Nanobody design against a putative pre-16S rRNA nuclease

A tryptophan near the N-terminus is the landmark of this site on the target, a putative pre-16S rRNA nuclease. It lies among strands flanked by helices. Every structure and binding effect described here was computed, and none was measured.

Target sequence: MVWLGVDLGNARVGLALSDPELTFAHPAGNIHVAGDYFFAIDEVLNVIEDEHVDHVIVGLPLQMDGTEGKSAKKARRWAANLEKRLQAESEDSDSTEYQIPQVSLIDERLTTVSAHRQLFEAHKASNKHRPVVDQQSAVVILQTALDRTREQ

Starting nanobody: EVQLQASGGGLVQAGGSLRLSCAASGRTVSKRGTAWFRQAPGKEREFVTAINWIGLVSSYTDSVKGRFTISRDNAKNTVYLEMNSLKPEDTAVYYCATVEKLSLTTYERAEAYDYWGQGTQVTVSS

Numbering runs sequentially along each chain, without an antibody scheme. Initially, the binder's Trp53 and Ile54 in CDR2 lay against that tryptophan, target Trp3, and against Thr149. Binder residues 103 to 105 in CDR3 met the helix carrying target Glu83. A script chose the mutations, and each step was compared with the template, the best design up to that point.

N52D, in CDR2, was predicted to match the template as a binder. Aspartate kept the hydrogen bond that asparagine had made to target Ser104, so the added charge seemed to matter little in this pose. The template stayed unchanged.

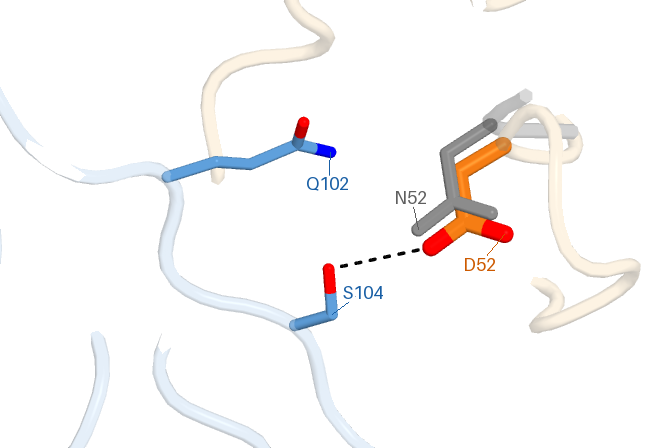
N52D near target Gln102 and Ser104, with the old side chain in gray, the new one in orange and target residues in blue. Throughout, dashed lines are the polar contacts of just the one model drawn; only those that persist from model to model count as bonds in the text.

The S58Y variant, also in CDR2, was a keeper, with better predicted binding. Position 58 retained its backbone hydrogen bond to target Arg76, and the ring added contact with target Leu105. The pose shifted too: binder Asn52 moved its hydrogen bond to the backbone of target Leu105, while binder Trp53 switched from target Gln102 to Ser104. Either the packing or the rearrangement could have helped. This became the template.

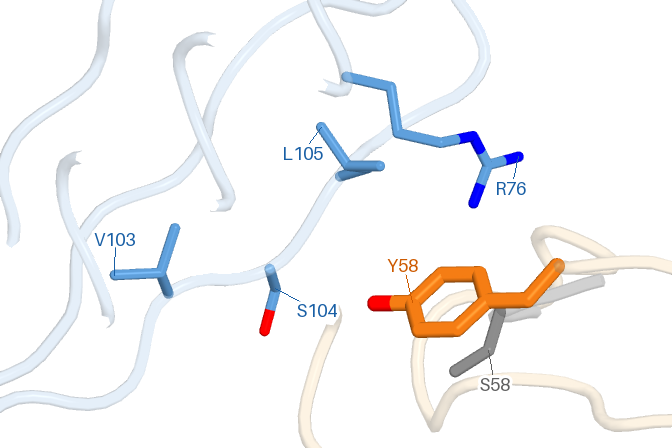
S58Y with target Arg76, Val103, Ser104 and Leu105.

The L56D variant looked like a worse binder in the prediction and was dropped. This CDR2 leucine had nestled against target Leu60, Leu105 and Asp107. Aspartate formed a salt bridge with target Arg76 but kept only Leu105 of those neighbours. The new ion pair apparently could not repay the lost nonpolar packing.

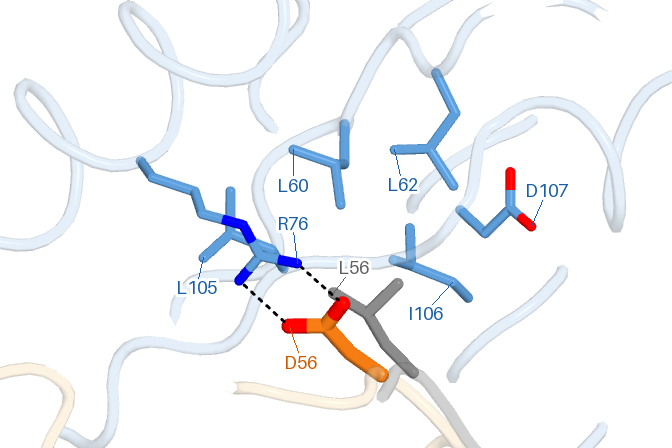
L56D among target Leu60, Arg76, Leu105 and Asp107.

Carrying I54H/L56F, the binder was expected to attach less firmly, so neither CDR2 mutation was kept. In a shifted pose, position 54 left target Ile106 and Arg148 for Trp3, His55 and Gln152, and position 56 moved to target His55, Ile57, Ser104 and Ala145. The rings may have fitted poorly where aliphatic chains had sat, though their effects could not be separated.

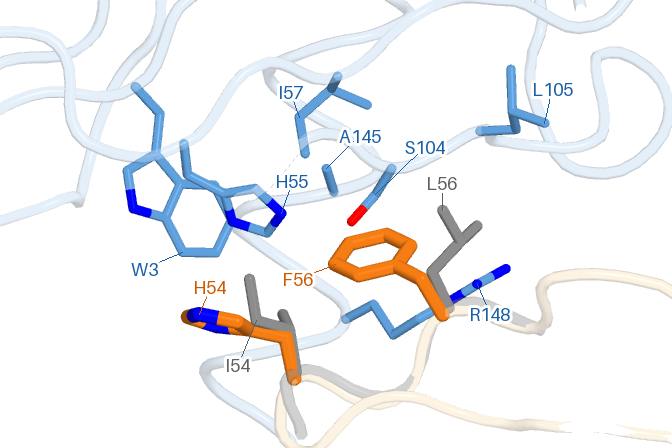
I54H/L56F with target Trp3, His55, Ile57 and Arg148, the old binder laid onto the new pose.

The T105D/Y107V mutant, altered in CDR3, looked like a large step backward in predicted binding and was discarded. Binder Thr105 had rested against target Ala80 and Lys84, whereas aspartate put a negative charge near target Glu83. Binder Tyr107 had only grazed target Arg76, and valine made no lasting contact. The pose moved, plausibly through charge repulsion, but the valine may have shared the blame.

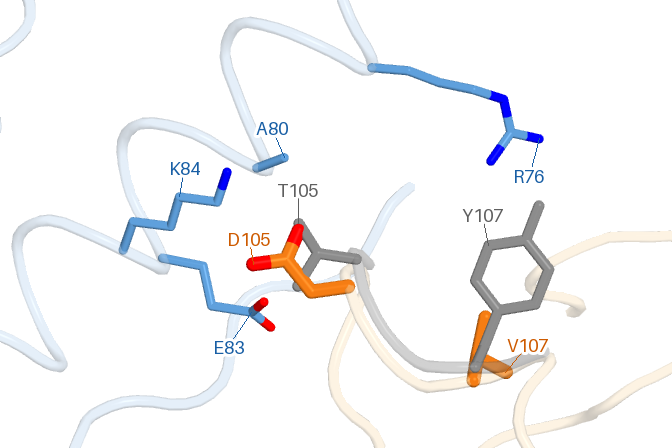
T105D/Y107V with target Arg76, Ala80, Glu83 and Lys84.

The Y58E mutant was predicted to bind more avidly than the template, and replaced it. Glutamate gave up the ring's contact with target Leu105 but added a salt bridge to target Arg76 while preserving the backbone hydrogen bond. Binder Val57 also gained a backbone bond to that arginine. An acid here seemed to complement Arg76 without sacrificing the packing at binder position 56.

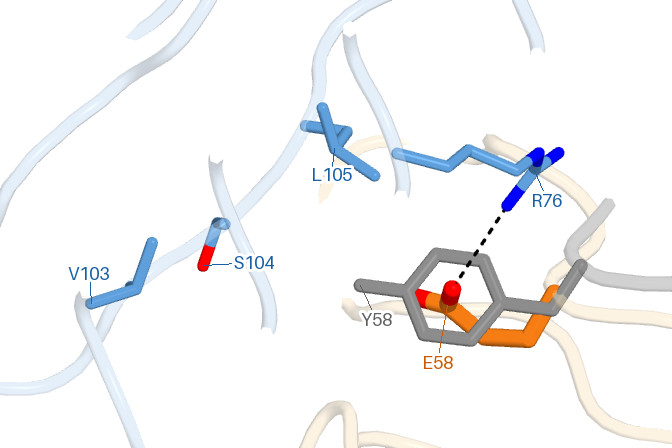
Y58E with target Arg76, Val103, Ser104 and Leu105.

With V57F in CDR2, the prediction left the template as by far the better binder. Phenylalanine leaned against target Arg76 and Leu105 but lost valine's backbone hydrogen bond to Arg76. Binder Trp53 and Ile54 also lost hydrogen bonds, to target Ser104 and Arg148 respectively, suggesting that the bulky ring disturbed the whole loop.

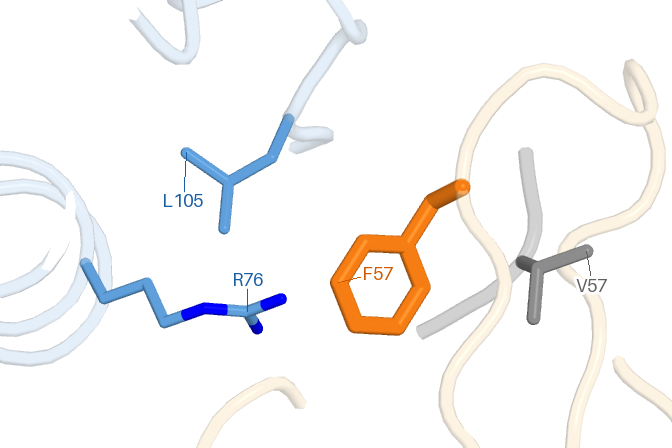
V57F beside target Arg76 and Leu105, the old binder laid onto the new pose.

The W53T variant was one to drop, with far weaker predicted binding. The binder's tryptophan had spanned target Trp3, His55, Ala145 and Thr149 and hydrogen-bonded to Ser104. Threonine only brushed target His55 and Gln102. It was probably much too small to replace an indole that supplied both a broad surface and a hydrogen bond donor.

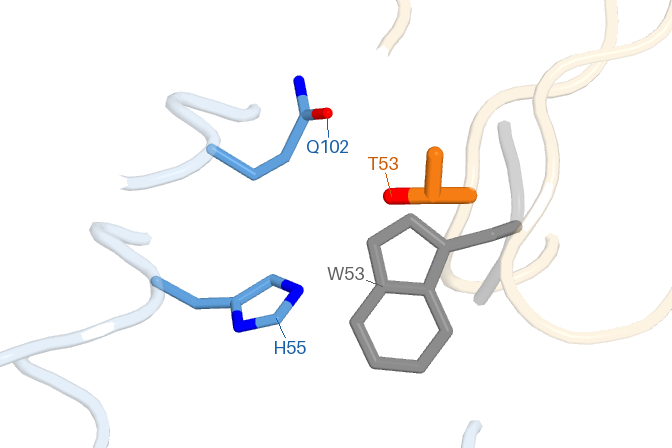
W53T near target His55 and Gln102, the old binder laid onto the new pose.

The T28N variant looked neither better nor worse in the model and was not adopted. Neither side chain at this CDR1 position held a steady contact with the target, consistent with the lack of effect.

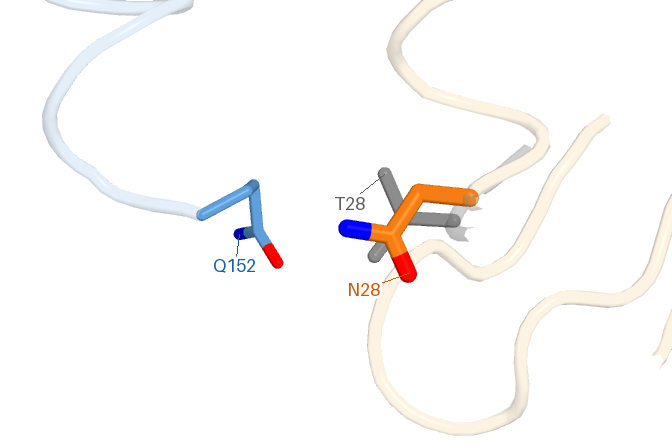
T28N with target Gln152.

Carrying T34M/T105L, the binder was expected to attach more firmly, and both mutations entered the template. Position 34 in CDR1 had no lasting target contact before or after. At binder position 105, leucine gave up threonine's hydrogen bonds to target Glu83 and lay across Ala80, Glu83 and Lys84. Covering the nonpolar parts of that helix may have helped, but an indirect contribution from methionine could not be excluded.

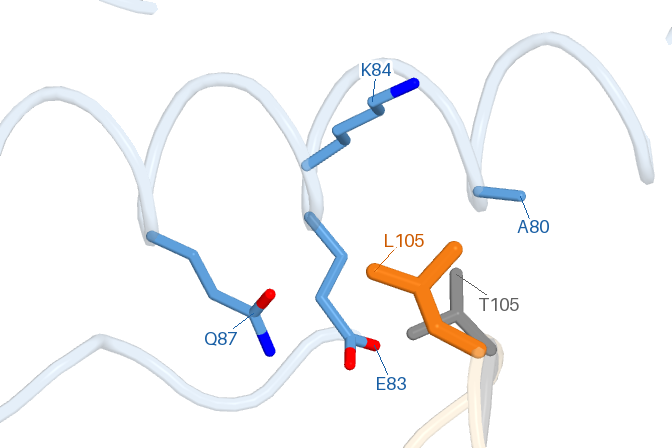
T105L against target Ala80, Glu83, Lys84 and Gln87.

The N52D mutant, tried again on this template, looked like a major setback in predicted binding and was rejected. Asparagine had been bonded to the backbone of target Leu105; aspartate bonded to target Ser104 instead, and the pose shifted. Unlike asparagine, a charged aspartate side chain cannot donate a hydrogen bond to a backbone carbonyl. That may explain why a mutation tolerated in the starting pose was now costly.

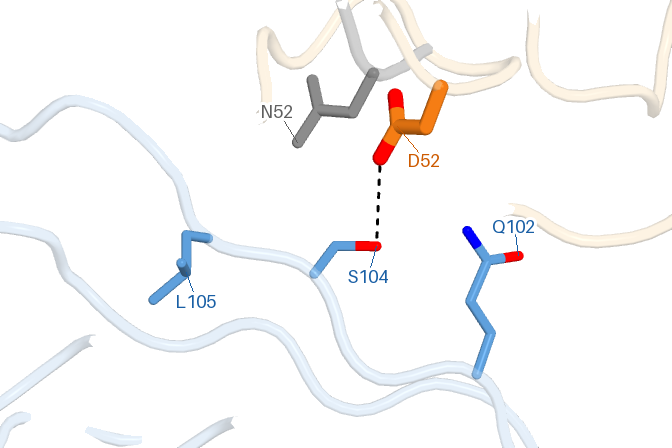
N52D with target Gln102, Ser104 and Leu105.

The I54V/L105A mutant was predicted to bind far less avidly than the template and was set aside. Binder Ile54 had touched target Ile57, Ile106 and Arg148, but valine settled against Trp3 and His55 in a shifted pose. Alanine at binder position 105 scarcely reached target Glu83. Both mutations removed nonpolar bulk, and either could have caused the loss.

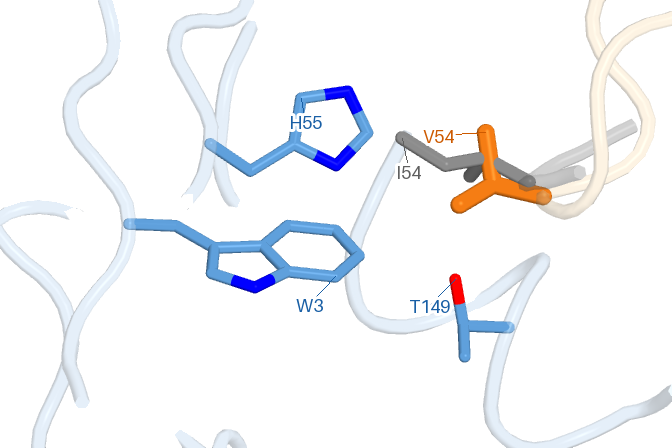
I54V near target Trp3, His55 and Thr149, the old binder laid onto the new pose.

With L105R, the template was about matched in predicted binding, and leucine stayed. Arginine kept the contacts with target Ala80 and Lys84, and made a salt bridge and a backbone hydrogen bond with Glu83. Its long aliphatic stem probably stood in for leucine, while the polar additions brought no net gain.

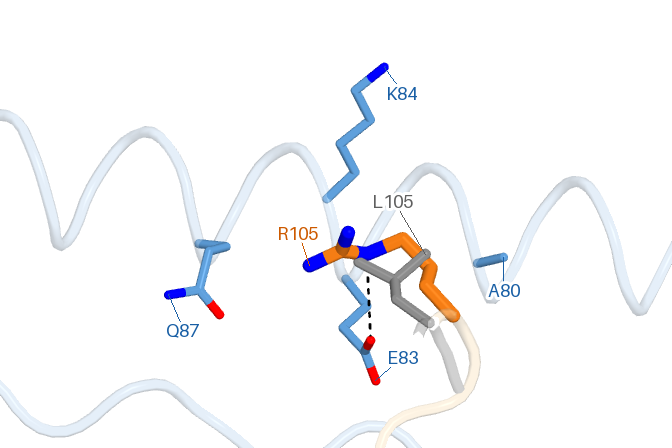
L105R against target Ala80, Glu83, Lys84 and Gln87.

The L104Y variant, in CDR3, was a drop, with much poorer predicted binding. Leucine had fitted against target Ala79, Ala80 and Val103. Tyrosine lost Ala79 but reached further along the target strand, hydrogen-bonding to the backbone of Leu105 there. Its wider contacts did not explain the result, though the ring may have been too large for the space.

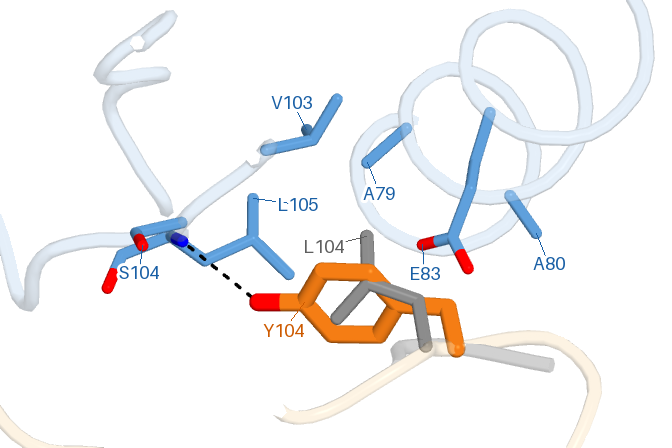
L104Y among target Ala79, Ala80, Glu83, Val103, Ser104 and Leu105.

The S103R variant, also in CDR3, looked like a far worse binder in the prediction and was not kept. Serine had hydrogen-bonded to target Glu83, which arginine hardly reached despite its opposite charge. A short, well-placed hydroxyl seemed to count for more than charge alone.

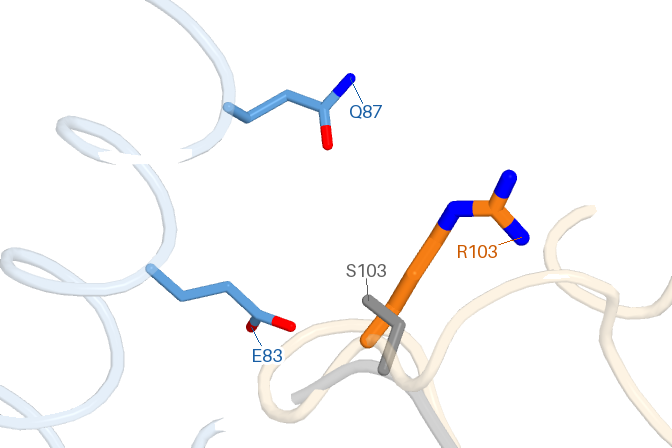
S103R near target Glu83 and Gln87.

Carrying L104V, the binder was expected to attach much less firmly, so leucine remained. Valine kept the backbone hydrogen bond to target Glu83 and the contact with Ala80, but lost Ala79 and Val103. Together with the tyrosine result, this suggested a space suited to leucine's length and shape.

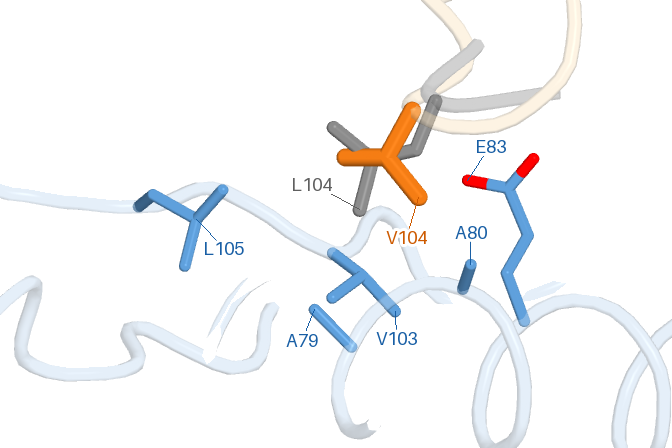
L104V among target Ala79, Ala80, Glu83 and Val103.

The E58Y/L105Y mutant looked like a long step backward in modelled binding and was discarded. Position 58 exchanged its salt bridge with target Arg76 for hydrogen bonds to Gln102 and the Val103 backbone. Tyrosine at binder position 105 lost target Ala80, and the pose shifted. Glutamate had already outperformed tyrosine at 58, so the cost of the second ring remained uncertain.

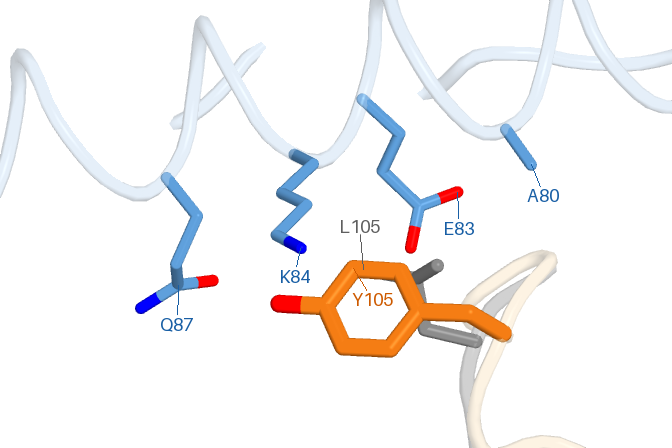
L105Y with target Ala80, Glu83, Lys84 and Gln87.

The E58Q mutant was predicted to bind less avidly than the template, which was retained. Glutamine kept the backbone bond to target Arg76 and gained one to the backbone of target Leu105, but lost the salt bridge. Binder Asn52 and Trp53 also changed hydrogen bond partners. Because the two side chains are nearly the same size, this pointed to charge as glutamate's advantage.

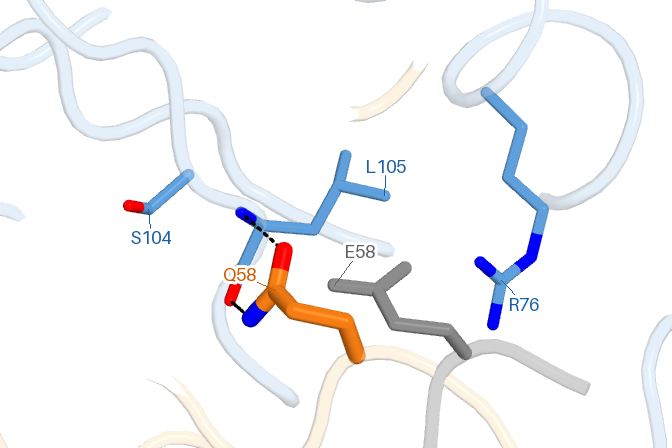
E58Q with target Arg76, Ser104 and Leu105.

The best design overall carried T34M/S58E/T105L relative to the start. It was predicted to bind far better than the starting nanobody, with a confidently modelled interface.

Final nanobody: EVQLQASGGGLVQAGGSLRLSCAASGRTVSKRGMAWFRQAPGKEREFVTAINWIGLVESYTDSVKGRFTISRDNAKNTVYLEMNSLKPEDTAVYYCATVEKLSLLTYERAEAYDYWGQGTQVTVSS

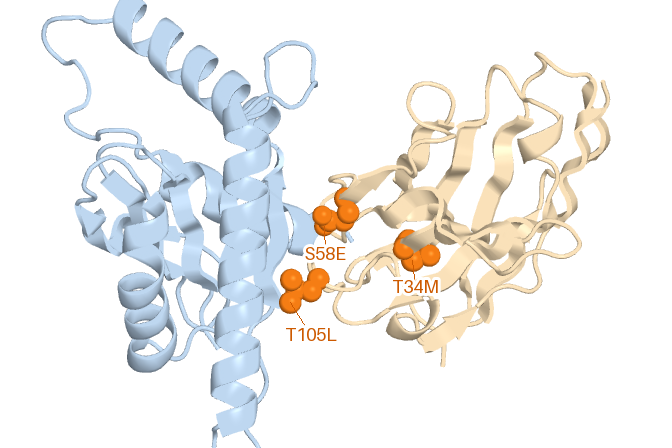
The final complex, with the target in pale blue, the binder in pale orange and side chains that differ from the start as orange spheres.

In CDR2, the predictions favored tryptophan at binder position 53, covering target Trp3, His55, Ala145 and Thr149, and asparagine at 52 to bond with the target strand's backbone. They favored aliphatic residues alongside: Ile54 against target Ile57, Ile106 and Arg148, and Leu56 against target Leu60, Leu105 and Asp107. Target Arg76 was best served by a compact binder Val57 and an acidic Glu58.

In CDR3, they favored serine at 103 to bond with target Glu83, and leucine at 104 to reach target Ala79 and Val103. At 105, leucine and arginine did about equally well across target Ala80 and Lys84. The computed results argued against shrinking binder Trp53, resizing Leu104, a ring at 57, arginine at 103, and aspartate at 56 or, in the final pose, at 52. An acid at 105 and rings at 54 and 56 were also suspect, although tested only in double mutants. New contacts often failed to improve predicted binding when they displaced existing ones.